The target is the flagellar secretion chaperone FliS from a Deltaproteobacteria bacterium.

Target sequence: MQEGKEMQPNAYQAYQENQVKTADRPRLVVMLYEEAIRYLKEAVQAFKEGDHERKGERLVFGMEVISELLASLDTEAGGEIAKNLKGLYTYMLQRLVLADAEGDPEKVQEVISLLQELLEAWKEVSHRR

Starting nanobody, numbered sequentially: EVQLVESGGGVVQPGGSLRLSCAASGFTLSGSLMYWYRQAAGIERELIAYIVGRRVTEYVDSVKGRFTISRDNSENTMYLQMNSLRAEDTGLYYCARDEKSILSFLVNEEQLLHWGQGTLVTVSS

Backbone model:
Amino acid sequence: MQEGKEMQPNAYQAYQENQVKTADRPRLVVMLYEEAIRYLKEAVQAFKEGDHERKGERLVFGMEVISELLASLDTEAGGEIAKNLKGLYTYMLQRLVLADAEGDPEKVQEVISLLQELLEAWKEVSHRR
Amino acid sequence: EVQLVESGGGVVQPGGSLRLSCAASGFTLSGSLMYWYRQAAGIERELIAYIVGRRVTEYVDSVKGRFTISRDNSENTMYLQMNSLRAEDTGLYYCARDEKSILSFLVNEEQLLHWGQGTLVTVSS
């Protein structure tokens, strides 16, 4: 007797979920942090050199990366960690707006320091993979 | 409803260039991890490149230096600029969206991709 029917939902789901290589998310987070920190350090250097056009450009680039991190959060699924990160990224963006408006590179340095602390935590997660 | 529509495929000689587009609707590219894949006949889909944000990108070695992924958030469109094309680049090119947050690996490591329909690239003399 033939079985008549074959169930394929698990095979299809496995194909959709497991057949392709995908990005290493912890590594991508580290790369985003490193990009943000790099742009903000370049902004601080531009402050020191009096290059206001470059300073503004580099602040915008850094803010765009932080905004991308903020936009990528899932506070419904991410719980306390996502909520805390949302607050930190929001604070960072506010500080950078003030830094630009006031011409104050110390506020940019504050954000760099916060990102560096978080970056070390993300590197630990990336290594455990 | 999330949709991804690829375009820009065609026939090109070796050494030529093409620019592929992936128009997204039903979500914003901001905050999304986006991919390009390709599939030659009889072969599994191959990851080519991915992007998050405007400038955080990675490429597989076989396309590095020849292909550039980019996006335009105002048009909600991702691009793949393909230069120095080779016969082995022939295939269907798909864009895909990671349906999970890039930060969700802290609570959920499952990857779910939403696929476009593909656009055909043929590199032949």
């Amino acid at each position: 007797m033939q079985e008549g029917k074959e169930m394929q939902p698990n095979a299809y789901q496995a194909y959709q979920e497991n057949q392709v290589k995908t990005a290493d998310r912890p590594r991508l987070v580290v790369m985003l942090y490193e990009e943000a920190i790099r742009y903000l350090k370049e902004a601080v250097q531009a402050f020191k050199e009096g290059d206001h056009e470059r300073k503004g450009e580099r602040l915008v680039f850094g803010m765009e990366v932080i905004s991308e991190l903020l936009a990528s959060l899932d506070t419904e699924a991410g719980g306390e960690i996502a909520k805390n990160l949302k607050g930190l990224y929001t604070y960072m963006l506010q500080r950078l707006v003030l830094a630009d408006a006031e011409g104050d590179p110390e506020k940019v340095q504050e954000v760099i320091s916060l990102l560096q602390e978080l970056l070390e935590a993300w590197k630990e997660v990336s290594h455990r993979r | 409803e999330v949709q991804l529509v690829e375009s820009g495929g065609g026939v090109v000689q070796p050494g030529g260039s093409l620019r592929l587009s992936c128009a997204a609707s039903g979500f914003t590219l901001s905050g999304s991890l986006m991919y390009w894949y390709r599939q030659a006949a009889g072969i599994e889909r191959e990851l080519i490149a991915y992007i998050v944000g405007r400038r955080v990108t990675e490429y597989v070695d076989s396309v590095k230096g020849r292909f550039t992924i980019s996006r335009d958030n105002s048009e909600n469109t991702m691009y793949l600029q393909m230069n120095s094309l080779r016969a082995e680049d022939t295939g269907l090119y798909y864009c895909a969206r990671d349906e999970k947050s890039i930060l969700s690996f802290l609570v959920n490591e499952e990857q779910l991709l939403h696929w476009g329909q593909g656009t055909l690239v043929t590199v032949s003399s």

All structures and binding effects described here, however plausible, are computed rather than measured.

The first step is S101V+L113H, in the binder's CDR3. Ser101 hydrogen-bonds to the backbone of target Ser72, while Leu113 grazes target Val20 and Thr22. The pair has a neutral predicted influence on binding, so the starting design remains the baseline. Val101 rests against target Ser72 and Asp74, and His113 finds no lasting partner. The new packing may offset the lost hydrogen bond.

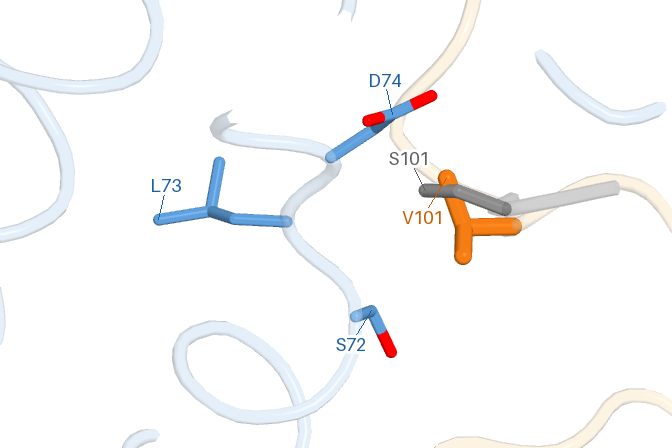
S101V beside target Ser72, Leu73 and Asp74, with the old side chain gray, the new one orange and target residues blue. The close-ups each come from a single predicted structure, whose polar contacts are dashed; only those that persist from model to model count as bonds in the text.

In Y35S+R55V, Tyr35 of CDR1 starts against target Thr22 and Ala23, hydrogen-bonding to the latter's backbone, and Arg55 of CDR2 brushes target Tyr39 and Phe61. Should the pair be adopted, the target is expected to be held far more weakly. Ser35 makes no stable contact, while Val55 meets target Glu35. Serine is probably too short to stand in for tyrosine, though either replacement could contribute.

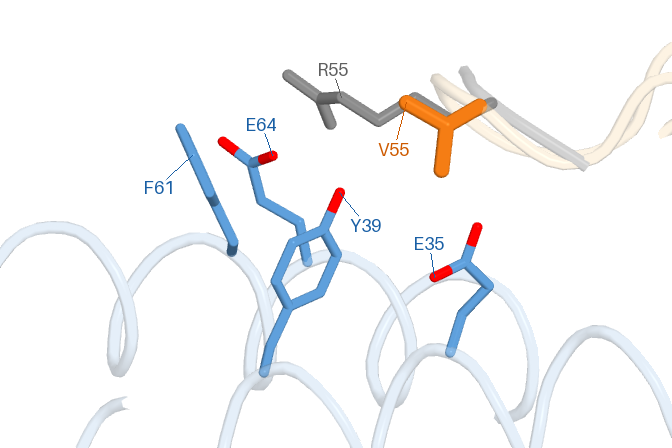
R55V with target Glu35, Tyr39, Phe61 and Glu64.

S101T adds a methyl group to the serine that bonds to the backbone of target Ser72. It appears to have little effect on modelled binding and is set aside. Thr101 keeps the bond and also leans on that residue, suggesting room for a small branched side chain but little reward.

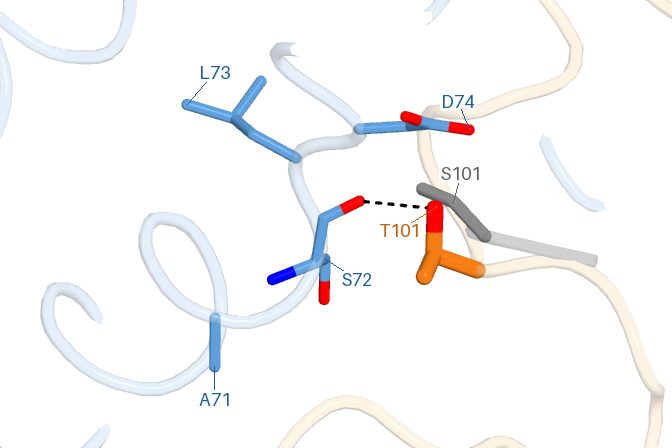
S101T with target Ala71, Ser72, Leu73 and Asp74.

R55L removes the charge from the CDR2 residue that skims target Tyr39 and Phe61. Once assessed, this binder is predicted to underperform the baseline. Leu55 retains only a faint contact with target Tyr39. Such light contacts do not readily explain the loss, although arginine may suit the nearby acidic surface.

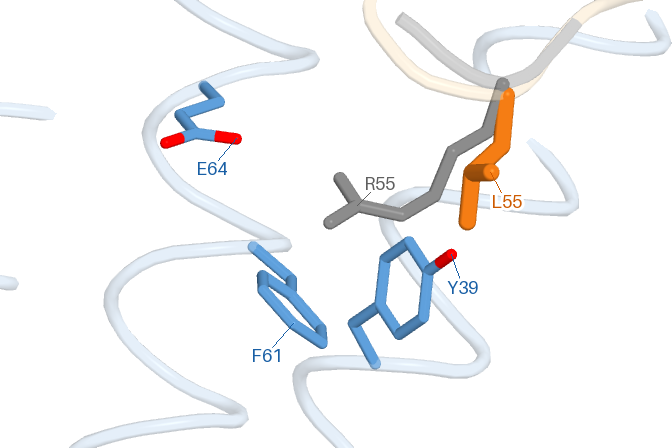
R55L with target Tyr39, Phe61 and Glu64.

Y35R+R54K replaces the tyrosine lying on target Thr22 and Ala23 and the CDR2 arginine that forms a salt bridge with target Glu64. In the prediction, the pair strongly disfavors binding. The variant cannot be placed reliably on the target, so its contacts are unknown. A flexible, charged arginine may be a poor substitute for the ring, but its effect cannot be separated from the lysine's.

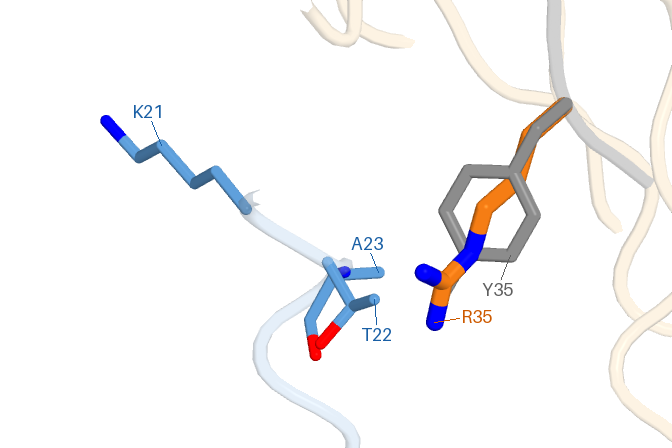
Y35R laid onto the baseline's pose, with target Lys21, Thr22 and Ala23.

S30I alters a CDR1 serine in glancing contact with target Glu68 and Ala71. With it adopted, the target is expected to be held more tightly, and this variant becomes the baseline. Ile30 only brushes target Ser67, Glu68 and Ala71, so the contacts leave the gain unexplained.

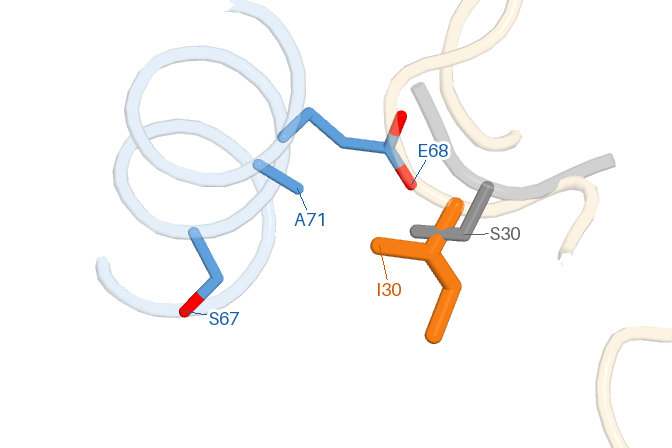
S30I with target Ser67, Glu68 and Ala71.

The next step is G53K+L103F. The backbone of binder Gly53 hydrogen-bonds to target Glu68, and binder Leu103 sits against target Val29, Leu73 and Trp122. The pair appears to leave predicted binding about the same and is not kept. Phe103 additionally reaches target Leu69, Ser72 and Tyr89. However, the binder shifts, Lys53 merely rests on target Glu68, and binder Gly31 and Arg71 lose their bonds to that glutamate. Better hydrophobic packing may be cancelling a damaged polar network.

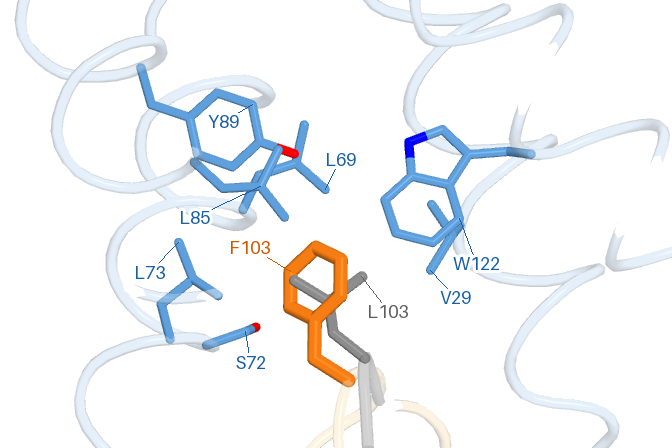
L103F with target Val29, Leu69, Ser72, Leu73, Leu85, Tyr89 and Trp122.

Y35M changes only the tyrosine that covers target Thr22 and bonds to the backbone of target Ala23. On assessment, the modelled binder falls behind the baseline. Met35 hardly reaches either residue, and binder Gly53 loses its bond to target Glu68. Hydrophobicity alone seems insufficient where tyrosine supplies both a flat ring and a hydroxyl.

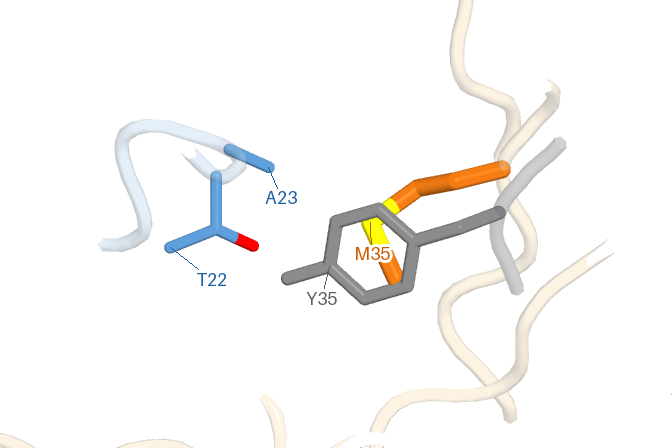
Y35M with target Thr22 and Ala23.

E58Y replaces the CDR2 glutamate that forms a salt bridge with target Arg27. Its computed influence on binding is neutral, and the baseline stands. Tyr58 just grazes target Lys21, while binder Ile30 settles against target Glu68. The bridge may be worth little overall, as is common for ion pairs exposed to water.

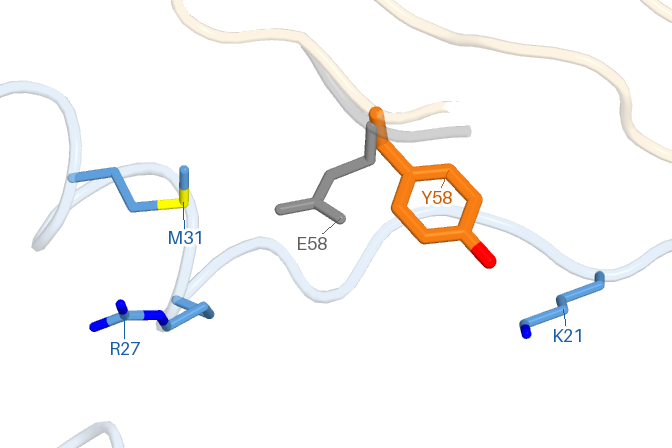
E58Y with target Lys21, Arg27 and Met31.

G31Q+Y50L changes a CDR1 glycine whose backbone bonds to target Glu68 and a CDR2 tyrosine lying against target Ala23 and Leu28. Should both be adopted, a weaker hold on the target is predicted. Leu50 keeps the tyrosine's partners, but Gln31 has no lasting contact, and the salt bridge from binder Arg71 to target Glu68 disappears. This points toward position 31, though the step does not isolate it.

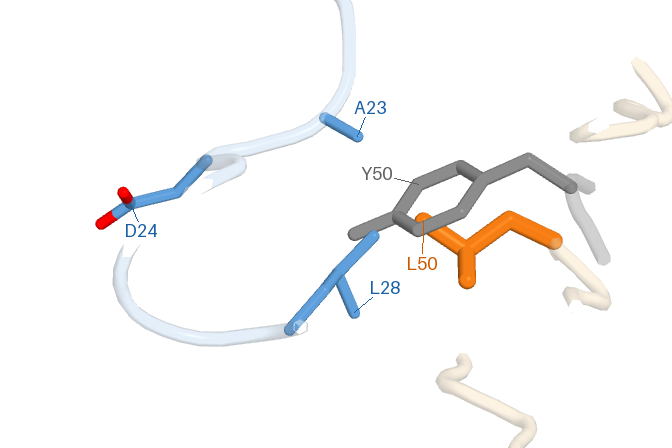
Y50L with target Ala23, Asp24 and Leu28.

V52I enlarges a CDR2 valine that touches target Leu28 and Leu32. It appears to improve predicted binding and joins S30I in the baseline. Ile52 packs against target Leu32 and gains no new partner. The extra carbon may fill this hydrophobic spot more snugly, but the contacts do not establish that.

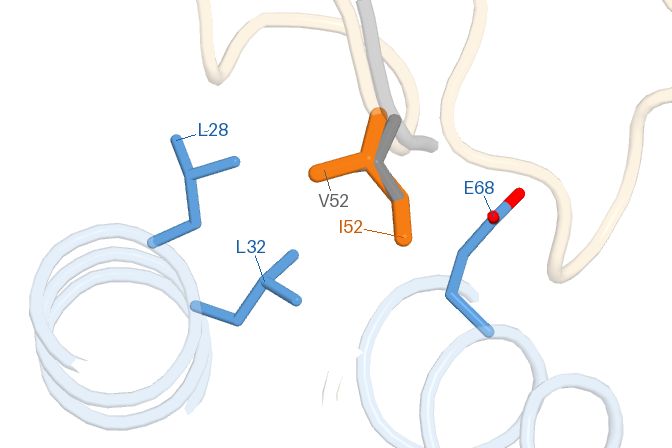
V52I with target Leu28, Leu32 and Glu68.

Y50I exchanges the ring over target Ala23 and Leu28 for a branched aliphatic chain. When assessed, the binder is predicted to perform like the baseline, which keeps Tyr50. Ile50 holds on to target Ala23, while binder Ile52 picks up target Leu28. Neighboring side chains can apparently share this patch, making the ring dispensable.

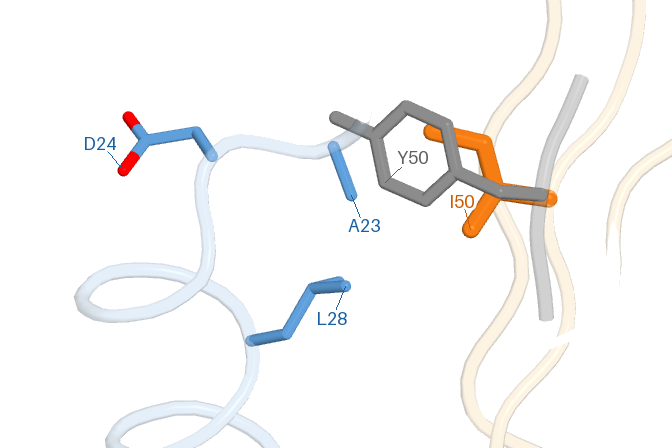
Y50I with target Ala23, Asp24 and Leu28.

I102L+L103F changes adjacent CDR3 residues: Ile102 touches target Val29 and Ser72, and Leu103 touches target Val29, Leu73 and Trp122. Together the replacements favor modelled binding, and both enter the baseline. The old partners remain, with Leu102 adding target Arg25 and Leu28, and Phe103 adding target Leu69, Leu85 and Tyr89. They probably fill the largely hydrophobic space between the target's helices more completely, although neither can be credited alone.

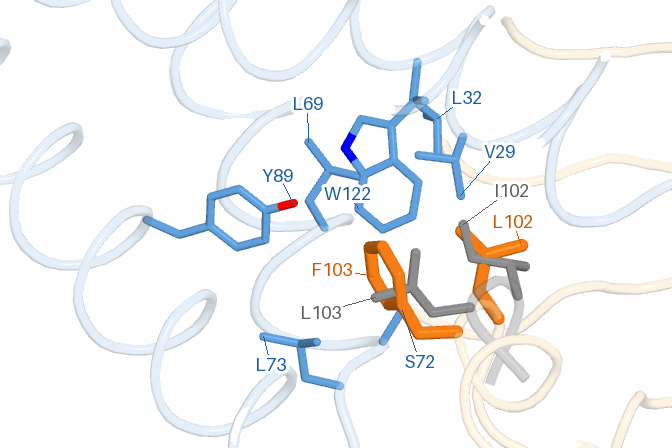
I102L+L103F with target Val29, Leu32, Leu69, Ser72, Leu73, Tyr89 and Trp122.

G31D puts an acidic side chain where the binder's backbone bonds to target Glu68. If it is adopted, the target is expected to be held far more weakly. Asp31 makes no stable contact, and binder Arg71 loses its salt bridge to the same glutamate. Charge repulsion is a likely cause, and since the glutamine variant loses these bonds too, the site may also need glycine's small size or flexibility.

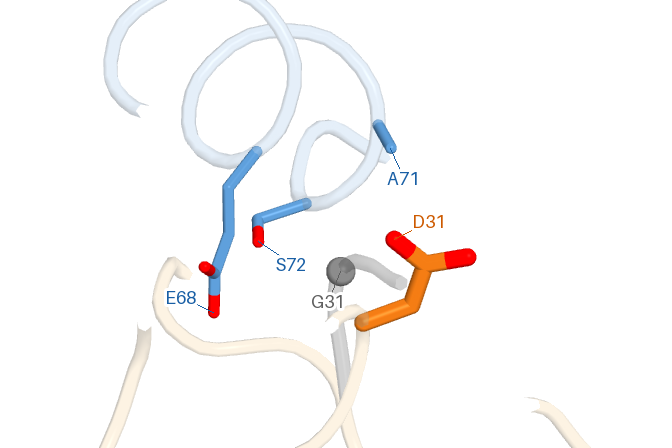
G31D with target Glu68, Ala71 and Ser72.

G31D+S104N combines that replacement beside target Glu68 with one at binder Ser104, which hydrogen-bonds to target Arg25. The pair appears to impair predicted binding severely. Asp31 only skims target Ala71, Asn104 loses the serine's bond, and binder Gly53 and Arg71 both let go of target Glu68. G31D alone can account for a large loss, so the asparagine's share is unclear.

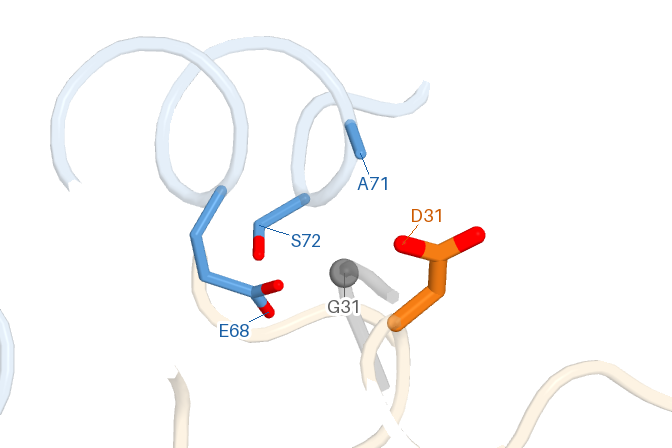
G31D in the paired variant, with target Glu68, Ala71 and Ser72.

L29F enlarges a CDR1 leucine that has only marginal contact with target Glu68. Assessed against the baseline, this binder is predicted to fall far short. Phe29 has no steady partner on the target, and binder Gly31, Gly53 and Arg71 all lose their bonds to target Glu68. The leucine probably supports the loop from within, where a bulkier ring could displace the groups that do bind.

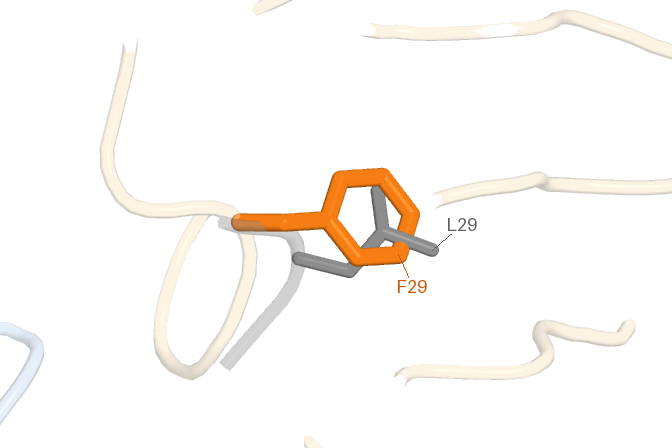
L29F, with no target residue near enough to be drawn.

The best design of the series carries S30I+V52I+I102L+L103F. It is predicted to bind far better than the starting design, and its interface is modelled with confidence.

Final sequence: EVQLVESGGGVVQPGGSLRLSCAASGFTLIGSLMYWYRQAAGIERELIAYIIGRRVTEYVDSVKGRFTISRDNSENTMYLQMNSLRAEDTGLYYCARDEKSLFSFLVNEEQLLHWGQGTLVTVSS

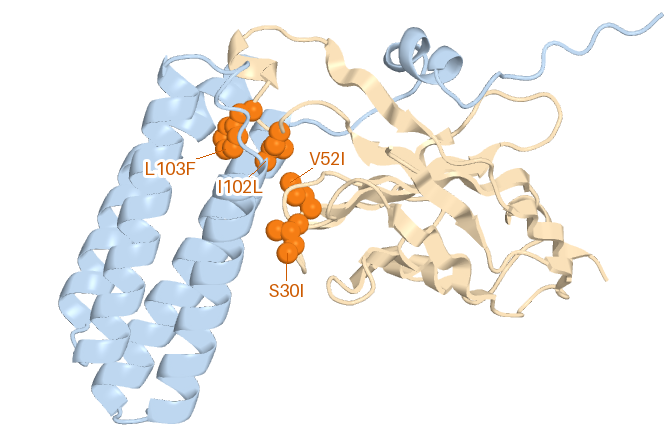
The whole final complex, with the target pale blue, the binder pale orange and side chains that differ from the start as orange spheres.

The predictions favor a binder that fills the target's hydrophobic surfaces while preserving its polar anchors. In CDR3, that means Leu102 together with aromatic Phe103, alongside Phe105, over the patch around target Val29 and Trp122. Isoleucine is preferred to valine at binder position 52, against target Leu32, and to serine at position 30, for less evident reasons. The main polar anchors appear to be binder Tyr35, with its ring and hydroxyl at target Thr22 and Ala23, and the grip of binder Gly31, Gly53 and framework Arg71 on target Glu68. Arginine also fares better than leucine at binder position 55.

Binder positions 50, 58 and 101 tolerate the single replacements tried, without predicted gain. The changes to avoid, by these predictions, are removing binder Tyr35, adding bulk at Leu29, and giving Gly31 a side chain, especially an acidic one next to target Glu68.